# Substitutions in a minibinder against an XRE-family transcriptional regulator

The target is a Hyphomicrobiales transcriptional regulator with an XRE-family helix-turn-helix domain.

Target sequence: MSDTKKAPNDVDRHVGTRIRMRRTMLGMSQEKLGEALGITFQQVQKYEKGTNRVSASRLQQISTTLGVTIDYFYAGAEAATAGAGGFAEGAAAPYEADILTGESLKLLRSFNKIRDARVRRKLAELAAAIAGSSDE

Starting binder: SAEEEIRRRLRMIVIIRLILELIAILVELAIRKATKGMSPEEQKRAVERGLKDLEKELEPIDEELDKEDEELEKEDREERRRRRRRRRQ

Predicted complex (target, then binder):
Amino acid sequence: MSDTKKAPNDVDRHVGTRIRMRRTMLGMSQEKLGEALGITFQQVQKYEKGTNRVSASRLQQISTTLGVTIDYFYAGAEAATAGAGGFAEGAAAPYEADILTGESLKLLRSFNKIRDARVRRKLAELAAAIAGSSDE
Amino acid sequence: SAEEEIRRRLRMIVIIRLILELIAILVELAIRKATKGMSPEEQKRAVERGLKDLEKELEPIDEELDKEDEELEKEDREERRRRRRRRRQ
Repeated sequence: MSDTKKAPNDVDRHVGTRIRMRRTMLGMSQEKLGEALGITFQQVQKYEKGTNRVSASRLQQISTTLGVTIDYFYAGAEAATAGAGGFAEGAAAPYEADILTGESLKLLRSFNKIRDARVRRKLAELAAAIAGSSDE
Repeated sequence: SAEEEIRRRLRMIVIIRLILELIAILVELAIRKATKGMSPEEQKRAVERGLKDLEKELEPIDEELDKEDEELEKEDREERRRRRRRRRQ
């Protein structure tokens, strides 16, 4: 435990993967992210591969730049997911219009029957990724 | 454009990675259900064994991400160089 301050660990690699996945979904290069953060693209690569630990202040910068909360980067790691989005499940799903007809209603009913919060969250993330990539 | 095609491929690779992550969660849940009578350490080892092949599938996905990210960096550098040349006119 005390050794994790200097060397990369599984959490650092997980956070790096999450940064990379979000940056990629936004269509942003590593160099552009580096420019936004005031660092080199080589430093961005090190963060994304988990070989450099991201400081709390740097992670806040990254979350703002990538348009997500810090919890996004810890999703899928045990400690981070335990306290965050689990309670926002289903009931807090932001839908602006009360247009729950046909396919949307079927999906919502099935989604609400899924017991495992990790499965629900991953499905929601997958749906968002598909929608964001556009079916152009 | 070449840059748009690279971004499209990158997004598709991320989607595939997310599908594998979902499958891994489902496999873990199935194994834990099947091993309810075992000690926590035995369950952990069963999950690790059951996920081994899926974890191996992530390696080529991450390699393809590396390849496409490098192509995107290349295109961004060329575009920035073209802009600098135009400004120096």

All structures and binding effects here are computed rather than measured, and may be mistaken.

## E28Q and R80Y

Together, E28Q and R80Y are predicted to leave binding about the same, so the starting design remains the incumbent. On the binder's first helix, Q28 replaces a salt bridge to target R118 with a hydrogen bond. On the second, Y80 gives up the arginine's bridges to target E31 and E35. These charge pairs seem dispensable, unless the two effects cancel.

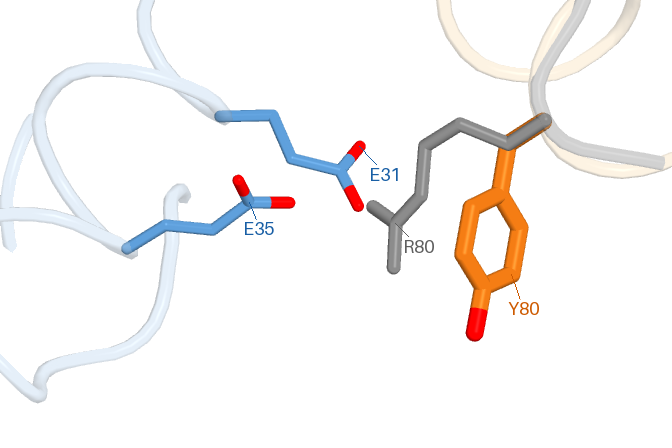
R80Y beside target E31 and E35, with the old side chain gray, the new one orange and target residues blue. The close-ups each come from a single predicted structure, whose polar contacts are dashed; the text goes by what most predictions agree on, which may be fewer bonds.

## I25V

The first-helix substitution I25V is computed to be neutral and is not kept. The shorter valine still rests against target R118 but no longer reaches K122, a contact that apparently matters little.

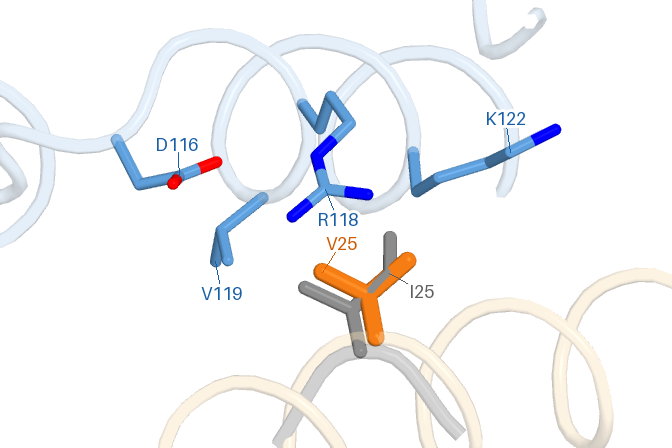
I25V with target D116, R118, V119 and K122.

## D66G and R80K

Combining D66G and R80K on the second helix is predicted to impair binding. The design cannot be placed confidently on the target. Glycine removes salt bridges to target R20 and K49 and may loosen the helix, whereas lysine retains the charge facing target E31 and E35. D66G is the likelier cause, though it is not isolated.

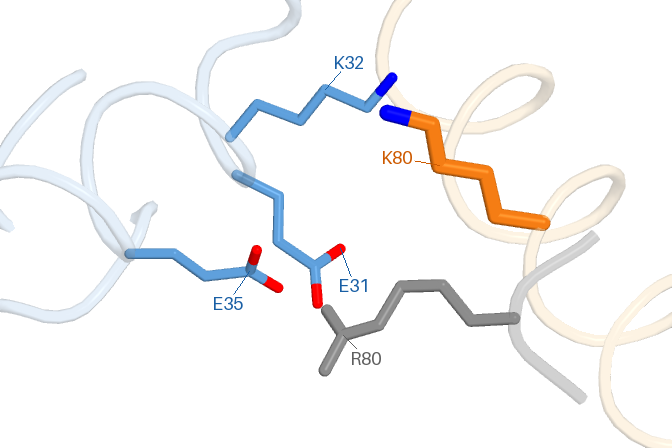
R80K overlaid on the earlier pose, with target E31, K32 and E35.

## R17F

R17F is computed to be unfavorable. The first-helix arginine only grazes target T17 and M21, and the phenylalanine design has no reliable pose, so the contacts leave the loss unexplained.

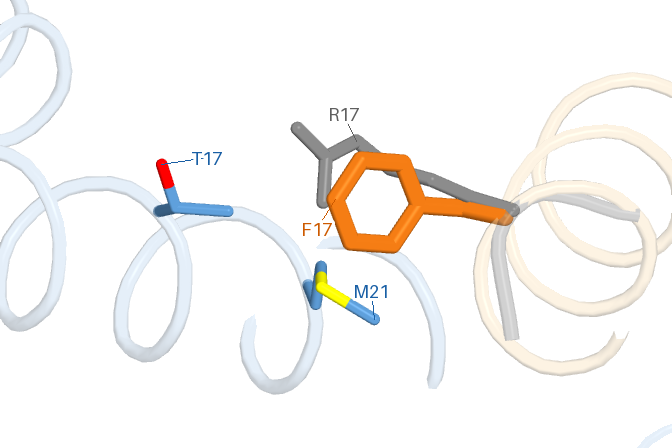
R17F overlaid on the earlier pose, with target T17 and M21.

## L65R

With L65R, binding is predicted to be impaired. On the second helix, L65 hydrogen-bonds to target R20 through its backbone, which arginine could also do. The new placement is uncertain, but a positive charge beside R20 plausibly causes repulsion.

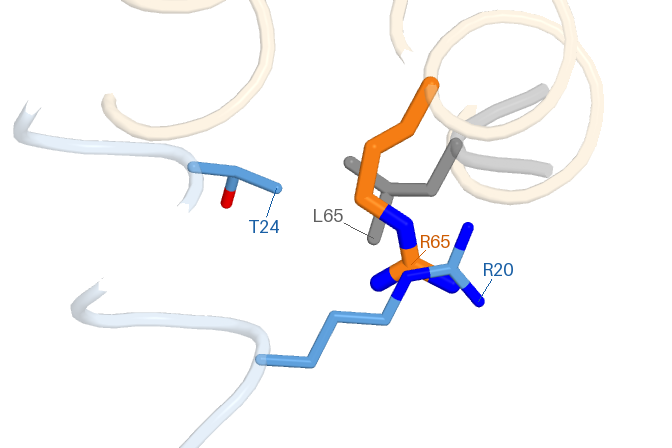
L65R with target R20 and T24.

## E28H

The computed effect of E28H is unfavorable. It removes the salt bridge to target R118, and no dependable pose emerges. Because glutamine was tolerated alongside R80Y, lost charge seems an insufficient explanation; the stiffer histidine ring may be poorly shaped to meet R118.

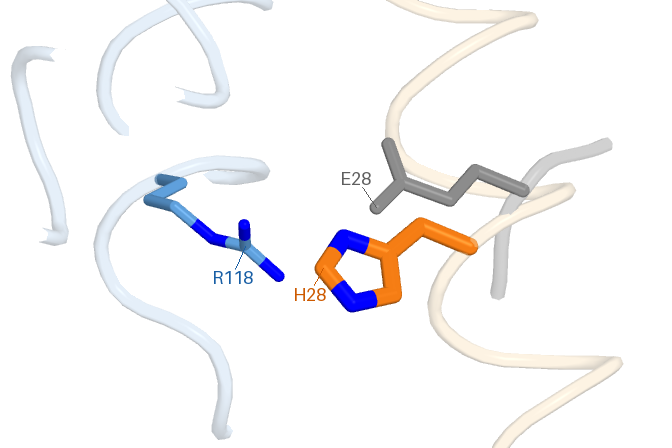
E28H with target R118.

## D69K

D69K is predicted to impair binding severely. From the second helix, D69 forms salt bridges with target R20 and R23, despite lying near E48. The lysine design finds no convincing placement, probably because reversing the charge turns attraction to both arginines into repulsion.

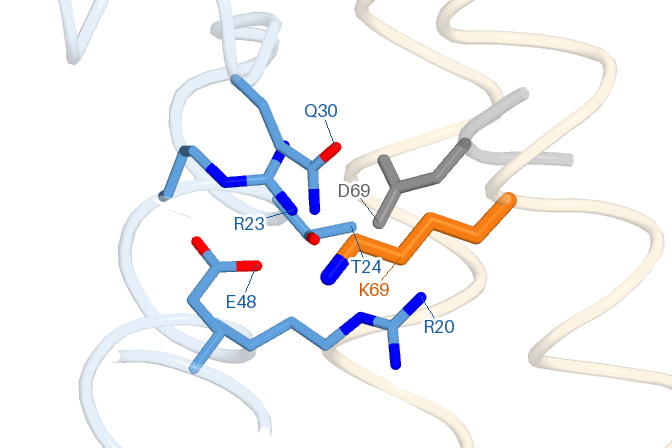
D69K overlaid on the earlier pose, with target R20, R23, T24, Q30 and E48.

## R17Y

R17Y is predicted to improve binding, and this design becomes the incumbent. Tyrosine packs against target T17 and M21, which arginine scarcely reached. Elsewhere, binder D62 gains salt bridges to target R20 and K49, and binder D69 meets Q30. The contrast with phenylalanine suggests that the hydroxyl matters, perhaps by suiting a partly exposed site, although no hydrogen bond from it to the target appears here.

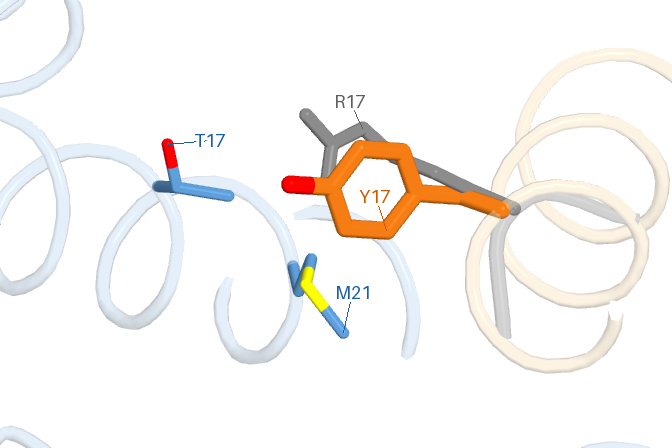
R17Y with target T17 and M21.

## L10A and E73M

The pair L10A and E73M is computed to be unfavorable. On the first helix, A10 nearly loses the leucine's contact with target T24, and binder R7 leaves target G27. On the second, M73 trades hydrogen bonds to the backbone of target Q30 and E31 for packing against S29, E31 and F41. Binder I13 newly meets target T24, and Y17 hydrogen-bonds to target R20, evidently without compensating. This design alone cannot apportion the loss.

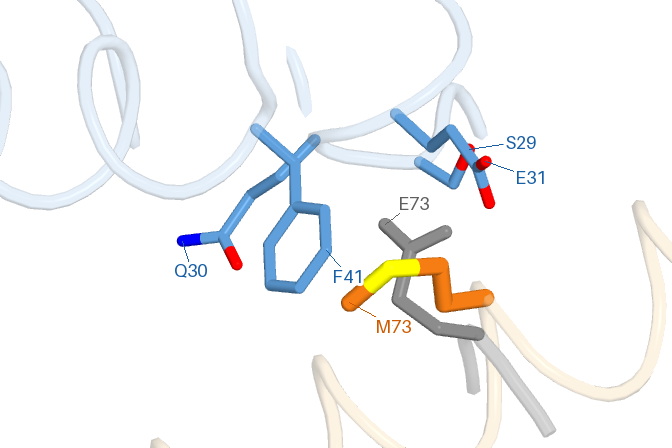
E73M with target S29, Q30, E31 and F41.

## V14A

Predicted binding is greatly impaired by V14A. This first-helix valine nests among target M21, T24 and M25. No trustworthy pose is found with alanine, which is probably too small to fill that largely nonpolar space.

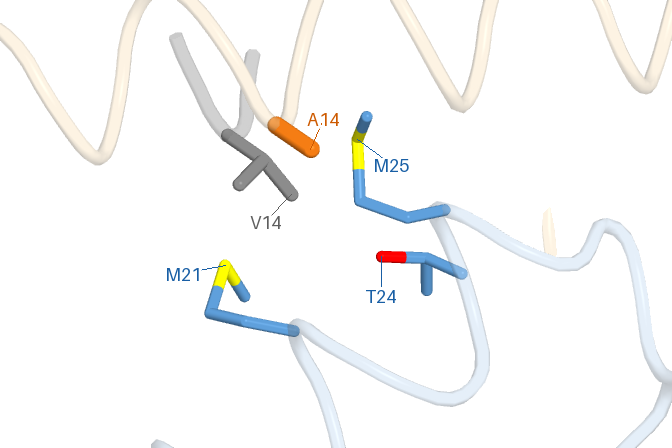
V14A with target M21, T24 and M25.

## R7Q and V14L

R7Q with V14L is computed to be strongly unfavorable, and the binder's position becomes uncertain. Binder R7 had lain against target G27, hydrogen-bonding to its backbone, while V14 occupied the space among target M21, T24 and M25. Leucine may crowd that space, but either substitution could contribute.

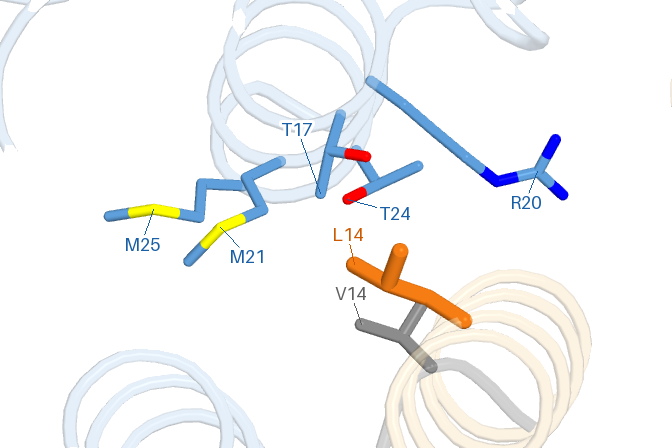
V14L with target T17, R20, M21, T24 and M25.

## E73M

On its own, E73M is predicted to improve binding and joins R17Y in the incumbent. Methionine gives up the hydrogen bonds to the target backbone but packs against E31 and F41, while binder L26 loses target V119. The gain plausibly comes from covering F41 and removing a negative charge beside E31. It also implicates L10A in the earlier pair's loss.

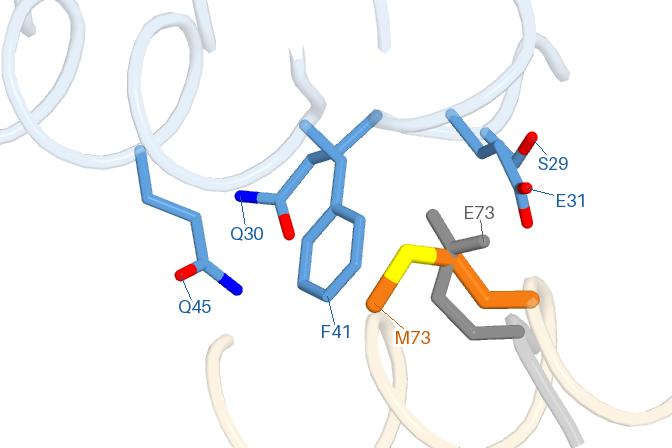
E73M with target S29, Q30, E31, F41 and Q45.

## L10Y and D62I

A large impairment of binding is predicted for L10Y with D62I. Binder L10 packs against target T24, while D62, on the second helix, now only brushes target R20 and K49. Tyrosine may be too bulky, or isoleucine ill suited to basic neighbors; the pose is too uncertain to tell.

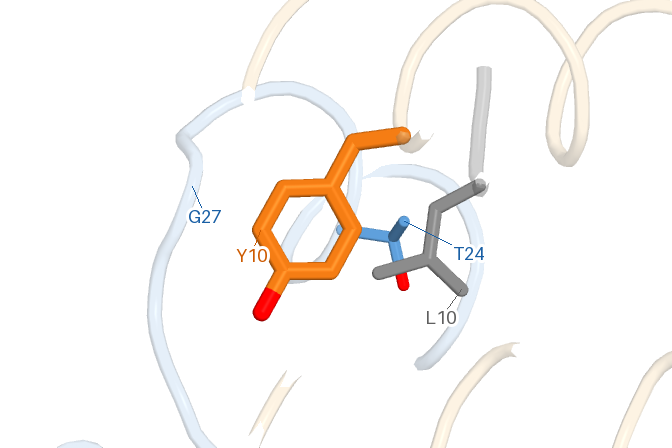
L10Y with target T24 and G27.

## R7Q and E75A

R7Q and E75A are jointly computed to be favorable, and both enter the incumbent. Glutamine preserves the packing and hydrogen bond with target G27, whose backbone needs only a donor, not a charge. Binder position 75, on the second helix, has no lasting target contact before or after. The contacts therefore do not explain the gain, and neither substitution can claim it alone.

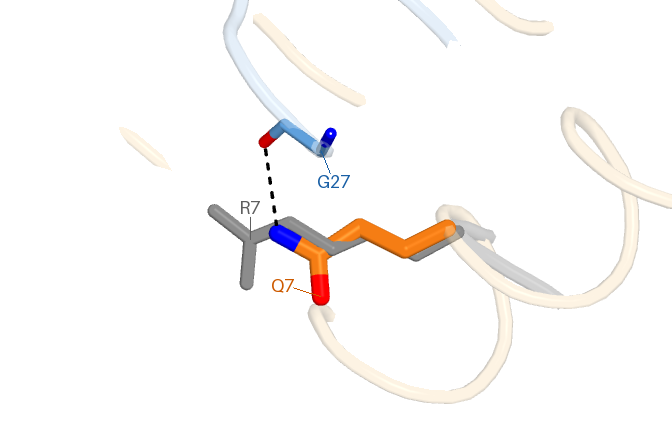
R7Q with target G27.

## V14L

Made singly, V14L is predicted to impair binding. Leucine retains target M21 and T24 but loses M25, and binder L18 takes over from Y17 in contacting M21. Taken with the alanine result, this suggests a site closely fitted to valine's size and branching.

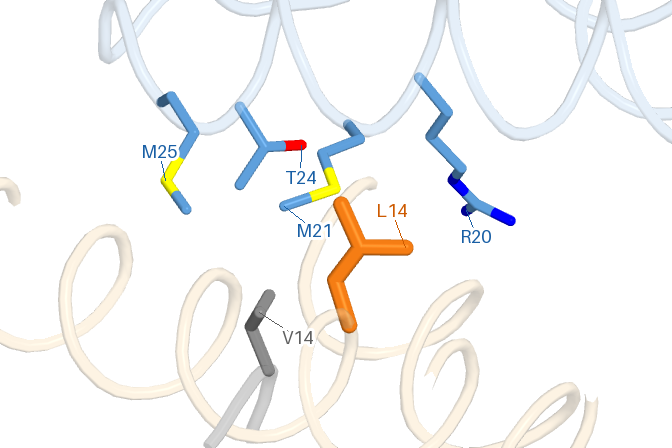
V14L with target R20, M21, T24 and M25.

## Y17R

The reversion Y17R is computed to be highly unfavorable. The ring that packed against target T17 and M21 is gone, and the design no longer docks with confidence. This supports the inference that tyrosine helps seat the first helix.

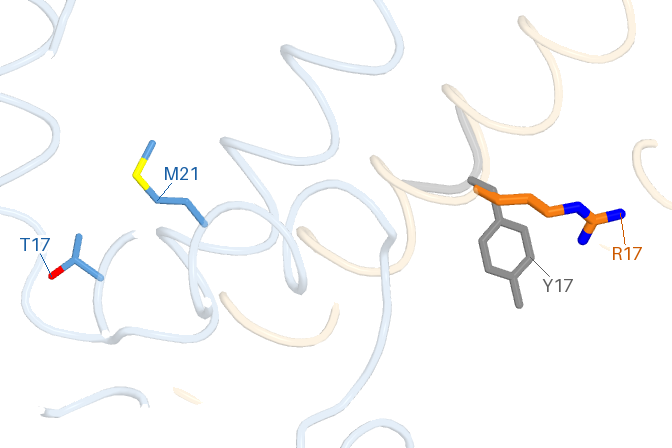
Y17R with target T17 and M21.

## L10V and L22A

L10V and L22A, both on the first helix, are predicted to impair binding sharply. V10 still touches target T24, but A22 loses the leucine's packing against target K122, L123 and L126, and the binder adopts a different pose. Loss of that hydrophobic support is the likelier cause, although the substitutions are not separated.

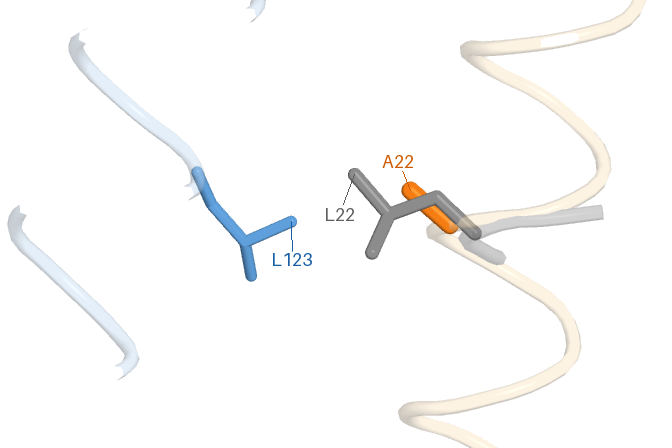
L22A with target L123, the old binder overlaid on the new pose.

## D76E

D76E is predicted to improve binding and is carried forward. On the second helix, glutamate keeps the hydrogen bond to target S29 and adds packing and a salt bridge with K32, while binder M73 gains contact with target Q30. The extra methylene probably brings the carboxylate within reach of the lysine.

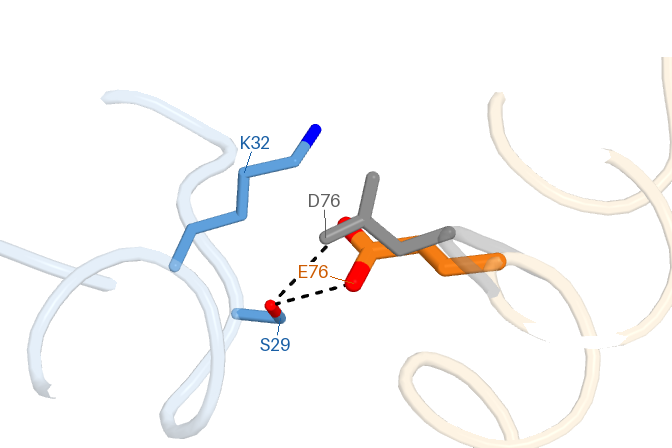
D76E with target S29 and K32.

## The final design

The best design carries R7Q, R17Y, E73M, E75A and D76E. Its interface is modelled confidently, and its predicted binding is far better than that of the starting design.

Final binder: SAEEEIQRRLRMIVIIYLILELIAILVELAIRKATKGMSPEEQKRAVERGLKDLEKELEPIDEELDKEDEELMKAEREERRRRRRRRRQ

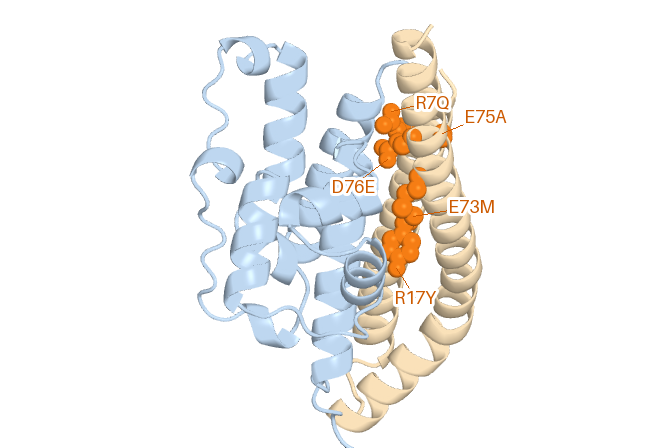
The final complex, with the target pale blue, the binder pale orange and the substituted side chains as orange spheres.

## What the target wants from a binder

On the binder's first helix, the predictions favor closely fitted packing: valine at 14 among target M21, T24 and M25, and tyrosine at 17 against T17 and M21. Paired substitutions also suggest keeping leucine at 10, against target T24, and at 22, against K122 and L126. Binder I15, L18 and I19 extend this hydrophobic face but are untested. Position 7 suits a hydrogen-bond donor for target G27, and position 28 accepts glutamate or, apparently, glutamine beside target R118.

On the second helix, the predictions favor acidic residues facing the target's basic ones: aspartate at 69 for R20 and R23, probably aspartate at 66 for R20 and K49, and glutamate at 76 for K32. Position 73 prefers methionine to glutamate beside target E31 and F41. Binder positions 25 and 80 appear more forgiving.

The substitutions to avoid, on these predictions, are positive charges at binder positions 65 and 69, alanine or leucine at 14, arginine or phenylalanine at 17, histidine at 28, and probably alanine at 10 or 22.